Q: The target is the signal recognition particle 19 kDa protein of Pyrococcus abyssi: MSKFVIWTSELDSRLSKKYGRVVPRNLAVERPSIEEIEEAAKSLGFKVLQVEREKLNPKLSGIDEDLRTYGRIIIESPYGKAKTLKIIAQKIRELRRRR

The starting binder is a nanobody, numbered sequentially along its chain: QVQLQESGGGLVQAGGSLRLSCAASGRSIILMTMGWYRQAPGKEREFVATIDPGGITYYADSVKGRFTISRDNAKNTVYLQMNSLKPEDTAVYYCAAVGRVLYGEERRREEAYDYWGQGTQVTVSS

Folding the sequences together gives this model.
């Protein structure tokens, strides 16, 4: 089991890797909310340890305001961070398709 | 809602091989934990193998080294390659699925899986 922080920016298809995106753009999600990440993580069975809705990733310092995205979540996963982010991103896409 | 259909069962001699398939429809299995269970006559259903969304596999001790679970997400199908078959492997084999990651002993519990196929008979002679 691994424990790590996930920022909303790390799954956000609007952002470049310079600004903190970790998930490849074609697997990322546009404007993911911290609530969506939390729901996806819980639905997949990952343990959510902490949610900090108002935190801003330091890598977003100086970015245009319309591209700012807030929030981070601390989770426990049987996978590494990059794989967990891809799985969470896929789940968000699935949940959005259900409307 | 996902429907699971097993195939590939049959009669085989001890020492032989079979590959079971579990075709899923109605929903993608890419985010599902998939498993195989089996039930021999007069016995309770028992865990055989599981593969999770991240690719982690887990096996019952009785099949380690002989059976391999795998998945093909593009075909929405899970496989169980069964080698070095023994008469003790004779059972109805069931495919199972759940839309989340399972941990520890939860992988072995039937109650953790929401979806089940109808089963395919495997008979290992002599």

How does it sit?

A: All the structures and outcomes here are computed predictions, untested by experiment. In CDR1, Leu31 rests against target Leu44, Gln90 and Lys91, while Arg27 lies near that lysine's like charge. In CDR2, Asp52 and Ile56 meet target Tyr79, Asp52 with a hydrogen bond, and the Gly54 backbone bonds to target Tyr79 and Lys83. In CDR3, Arg100 touches target Leu44, and Val101 pairs backbones with it while contacting target Phe46 and Tyr79. Binder Tyr103 lies against target Met1 and Pro78 and hydrogen-bonds to the Gly45 backbone.

Q: What are Met32→Leu and Glu105→Asp likely to do to binding?

A: Likely enhance it, and this design becomes the parent, on which further mutations are made. Neither position, in CDR1 and CDR3 respectively, holds a steady target contact before or after, so contacts don't explain the gain.

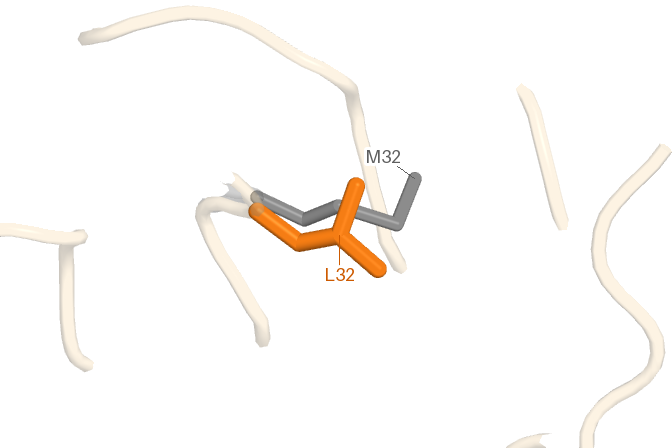
Met32→Leu, with no target residue near enough to draw; close-ups show old side chains gray, new ones orange and target residues blue. Only one of the repeated predictions is pictured each time, with dashes for its possible hydrogen bonds; the text counts only contacts that most of the models share.

Q: Do Ile56→Val and Gly99→Gln reduce affinity?

A: Yes, predicted affinity falls sharply, and the parent stays. Val56 still touches target Tyr79. In CDR3, Gly99 only grazes target Ser43 and Leu44, whereas glutamine hydrogen-bonds to target Lys91 and Glu94. However, binder Arg27 loses its salt bridge to Glu94, and Arg100 leaves Leu44. Glutamine may displace better interactions, though neither mutation is tested alone.

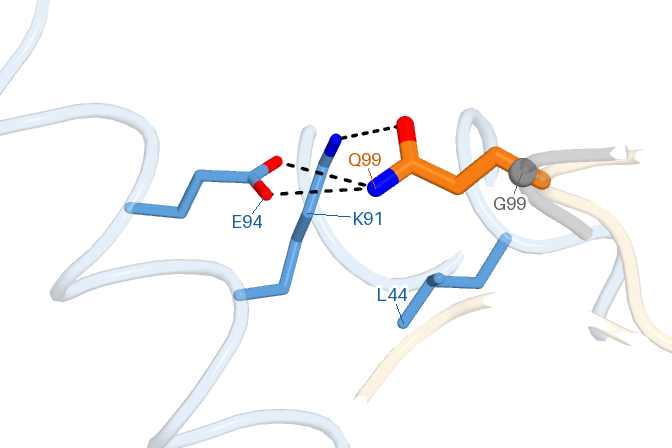
Gly99→Gln with target Leu44, Lys91 and Glu94.

Q: Tighter or looser binding after Pro53→Glu?

A: Much looser, by prediction. This CDR2 proline brushes target Tyr79 and Ile87; with glutamate, the binder cannot be placed reliably. A charge probably suits this hydrophobic patch poorly.

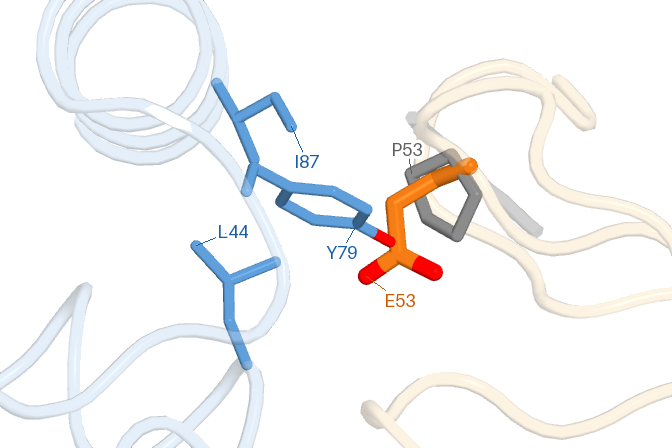
Pro53→Glu with target Leu44, Tyr79 and Ile87.

Q: Predict the effect of Pro53→Met on complex formation.

A: It is predicted to be favored, and Met53 joins the parent. Methionine settles against target Leu44, Tyr79 and Ile87, its flexible, nonpolar chain plausibly filling space that proline leaves open. Binder Val101 also trades target Tyr79 for Pro78.

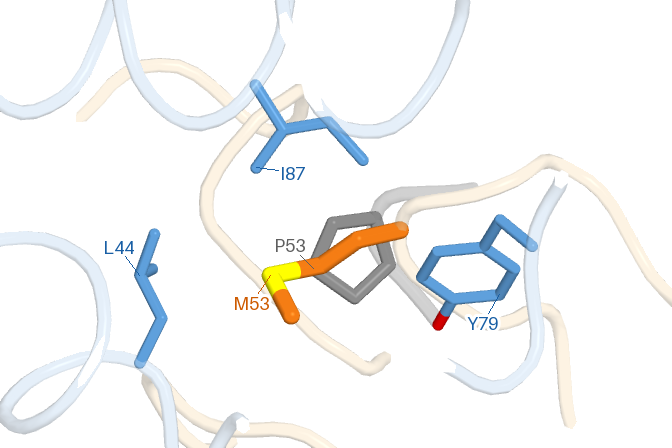
Pro53→Met with target Leu44, Tyr79 and Ile87.

Q: Does Ala112→Lys push affinity up or down?

A: Neither direction, the predictions suggest, so alanine stays. Neither side chain at this CDR3 position steadily engages the target.

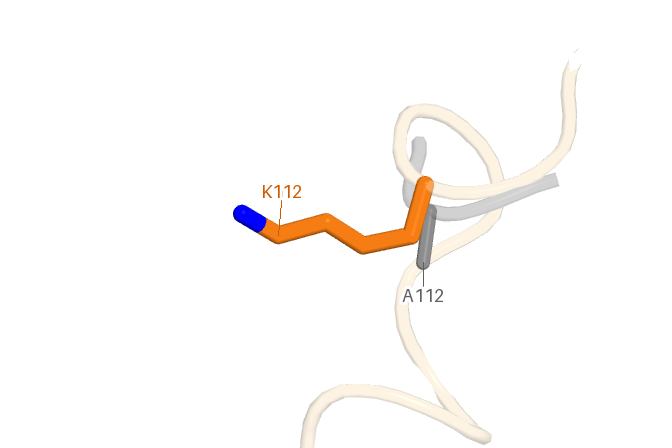
Ala112→Lys, with no target residue near enough to draw.

Q: True or false: Met53→Leu with Tyr103→Trp would cost some binding.

A: False; predicted binding is about the same, and the parent is kept. Leu53 retains target Ile87 but loses Leu44 and Tyr79. Trp103 preserves tyrosine's contacts and adds target Lys47, Glu76 and Ser77. A loss in one loop may offset a gain in the other, or both may matter little.

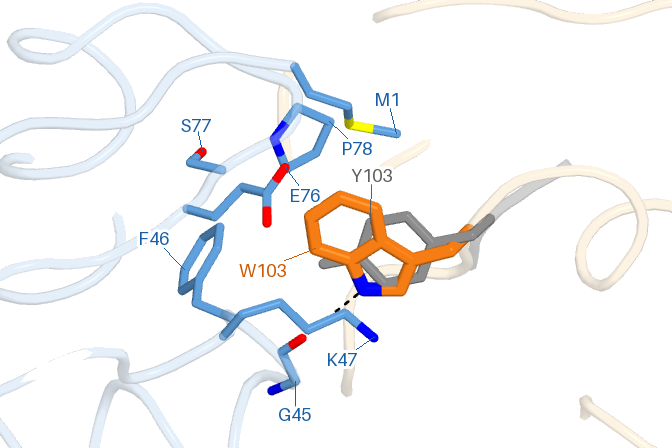
Tyr103→Trp with target Met1, Gly45, Lys47, Glu76, Ser77 and Pro78.

Q: What's Gly54→Phe likely to do to binding?

A: Likely diminish it. The ring lies against target Tyr79, Lys83 and Ile87, but the backbone hydrogen bond to Lys83 disappears, and binder Asp52 and Ile56 lose their packing against Tyr79. The ring may crowd its CDR2 neighbors.

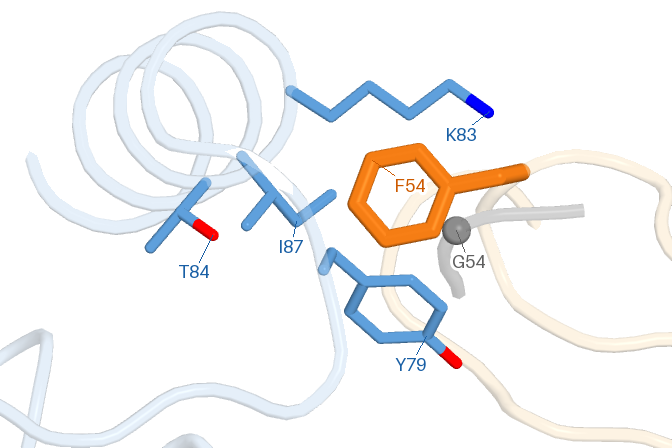
Gly54→Phe with target Tyr79, Lys83, Thr84 and Ile87.

Q: Do Asp52→Val and Gly54→Glu reduce affinity?

A: Yes, they reduce the computed affinity. Val52 still touches target Tyr79 but cannot make aspartate's hydrogen bond. Glu54 contacts target Tyr79 and Lys83, giving up the backbone bond to the lysine without forming a salt bridge. Either mutation could be responsible.

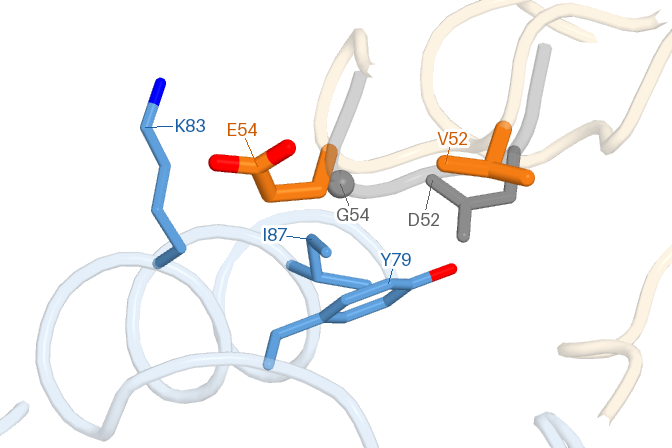
Asp52→Val and Gly54→Glu with target Tyr79, Lys83 and Ile87.

Q: Tighter or looser after Gly54→Tyr?

A: Far looser, as modelled. Tyrosine leans on target Tyr79 and Lys83, again without the backbone bond. Distant contacts shift too: binder Gly26 gains a backbone bond to target Arg98, and Val101 leaves target Pro78. Accommodating a ring here may disturb how the whole binder sits.

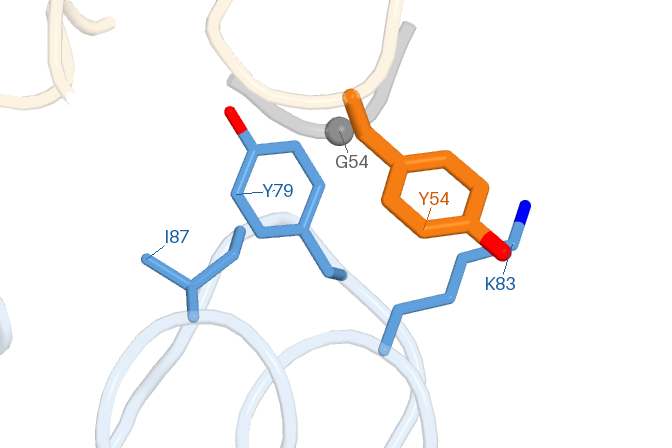
Gly54→Tyr with target Tyr79, Lys83 and Ile87.

Q: Predict how Leu31→Tyr with Arg100→Phe affects complex formation.

A: It is predicted to be strongly disfavored. In the parent, Leu31 nestles against Gln90, Lys91 and Glu94 on a target helix, and Arg100 touches target Leu44. With both aromatics, no dependable arrangement emerges. Bulk is a possible cause, at either position.

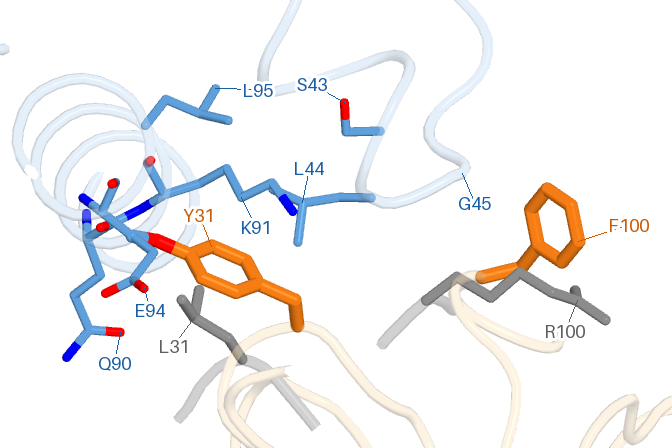
Leu31→Tyr and Arg100→Phe with target residues including Leu44, Gln90, Lys91 and Glu94.

Q: In your view, does Leu31→Asp push affinity up or down?

A: Steeply down in the prediction, with the binder's placement uncertain. Leucine probably rests on the hydrocarbon stretches of those long polar target side chains. Short, charged aspartate would do that poorly, and might repel target Glu94.

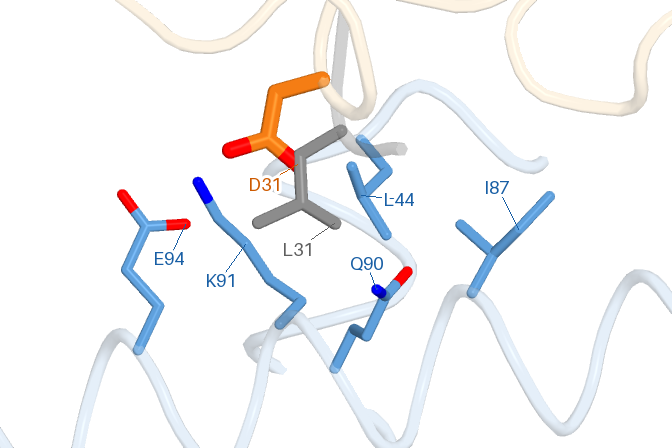
Leu31→Asp with target Leu44, Ile87, Gln90, Lys91 and Glu94.

Q: True or false: Asp52→Trp would cost some binding.

A: True, and the predicted loss is large. Tryptophan contacts target Pro78 and Tyr79 but gives up the hydrogen bond to Tyr79. Both designs that replace Asp52 lose that bond and fare worse, suggesting it matters, although bulk may also count here.

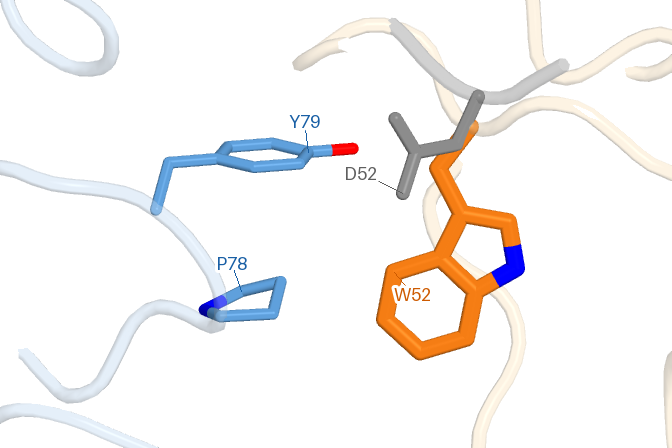
Asp52→Trp with target Pro78 and Tyr79.

Q: What's Gly54→Val likely to do to binding?

A: Likely nothing much, so glycine stays. Valine touches target Tyr79 and Lys83 and also forfeits the backbone bond to Lys83. Losing that bond therefore seems insufficient to explain the aromatic results; their size is the likelier problem.

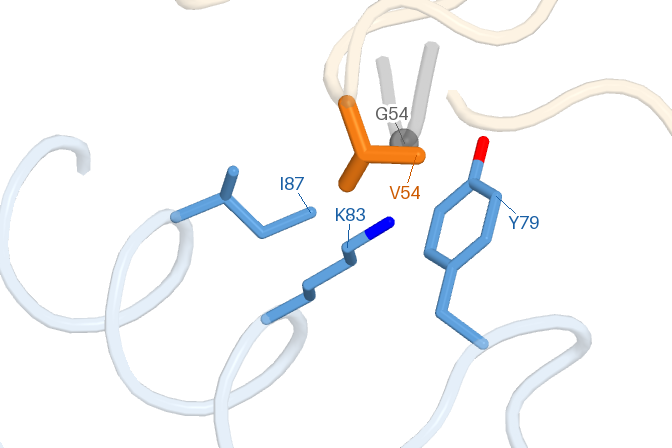
Gly54→Val with target Tyr79, Lys83 and Ile87.

Q: Does Met53→Trp reduce affinity?

A: Yes, it is expected to reduce it greatly. Tryptophan keeps methionine's partners and adds target Phe46, but binder Gly54 loses its bond to target Lys83, and binder Arg27 and Leu31 no longer pack against target Glu94. The ring may be too big for the rest of the interface to close around it.

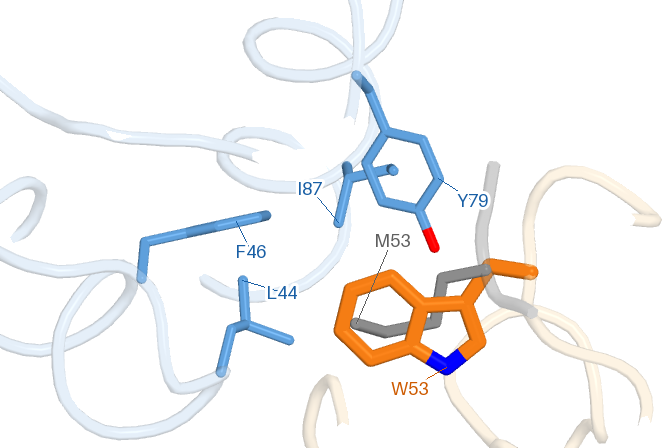
Met53→Trp with target Leu44, Phe46, Tyr79 and Ile87.

Q: Tighter or looser after Arg27→Tyr?

A: Neither, really, by prediction, and the parent stands. Arginine forms a salt bridge with target Glu94 but sits near the positive Lys91. Tyrosine still touches Glu94 and hydrogen-bonds to Lys91, apparently an even trade.

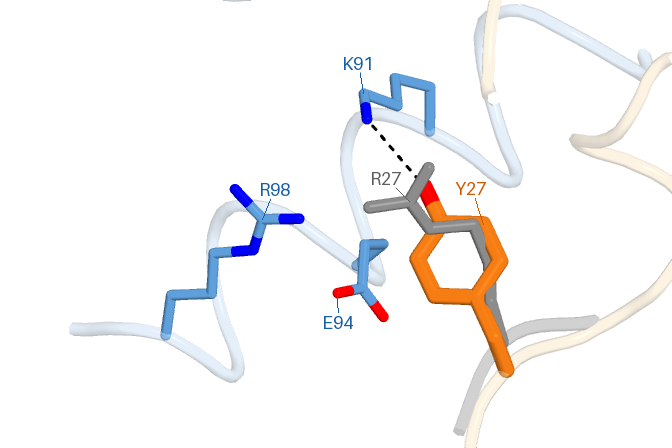
Arg27→Tyr with target Lys91, Glu94 and Arg98.

Q: Predict the effect of Val101→Leu on complex formation.

A: It is predicted to be favored, and Leu101 enters the parent. Leucine keeps the backbone bond with target Leu44 and the contacts with Phe46 and Pro78, while also reaching Tyr79. Its extra length seems to span this hydrophobic surface better.

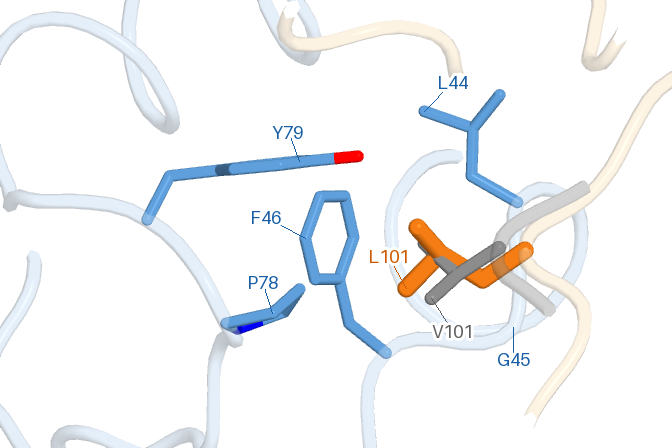
Val101→Leu with target Leu44, Gly45, Phe46, Pro78 and Tyr79.

Q: On this parent, does Leu31→Asp push affinity up or down?

A: Predicted affinity again goes far down. Leucine's fit against target Gln90, Lys91 and Glu94 gives way to a complex with no trustworthy geometry, so Leu101 evidently cannot compensate.

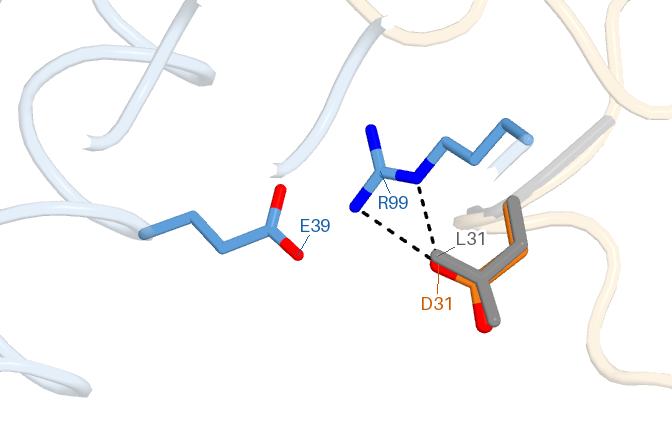
Leu31→Asp, with the old binder laid onto the new pose, beside target Glu39 and Arg99.

Q: Which design comes out best overall?

A: The one carrying Met32→Leu, Pro53→Met, Val101→Leu and Glu105→Asp: QVQLQESGGGLVQAGGSLRLSCAASGRSIILLTMGWYRQAPGKEREFVATIDMGGITYYADSVKGRFTISRDNAKNTVYLQMNSLKPEDTAVYYCAAVGRLLYGDERRREEAYDYWGQGTQVTVSS

It is predicted to bind far better than the starting design, with a confidently modelled interface.

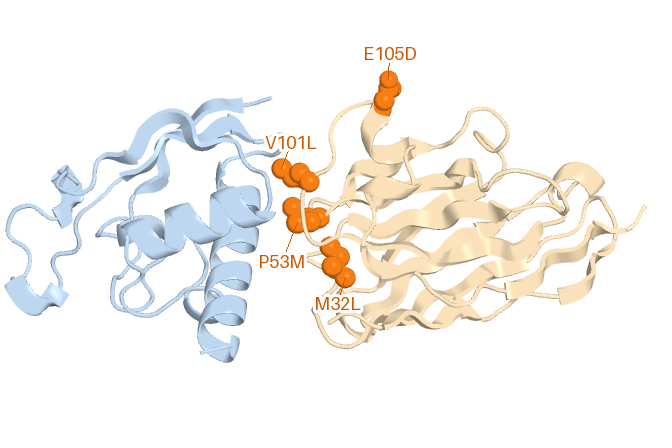
The final complex, with the target pale blue, the binder pale orange and side chains that differ from the start as orange spheres.

Q: What does this target want from a binder?

A: The predictions favor medium-sized nonpolar side chains at the main contacts: Leu31 against target Gln90, Lys91 and Glu94; Met53 against target Leu44 and Ile87; and Leu101 across target Phe46, Pro78 and Tyr79. Around them, the favored designs keep hydrogen bonds from binder Asp52 to target Tyr79, from the backbone at 101 to target Leu44, and from an aromatic residue at 103 to target Gly45. Binder position 54 does best small, as glycine or valine, while 27 accepts arginine or tyrosine.

They argue against negative charge at binder positions 31 and 53, tryptophan at 52 or 53, and aromatic rings at 54. An added contact appears to be worth little if it unseats those already there.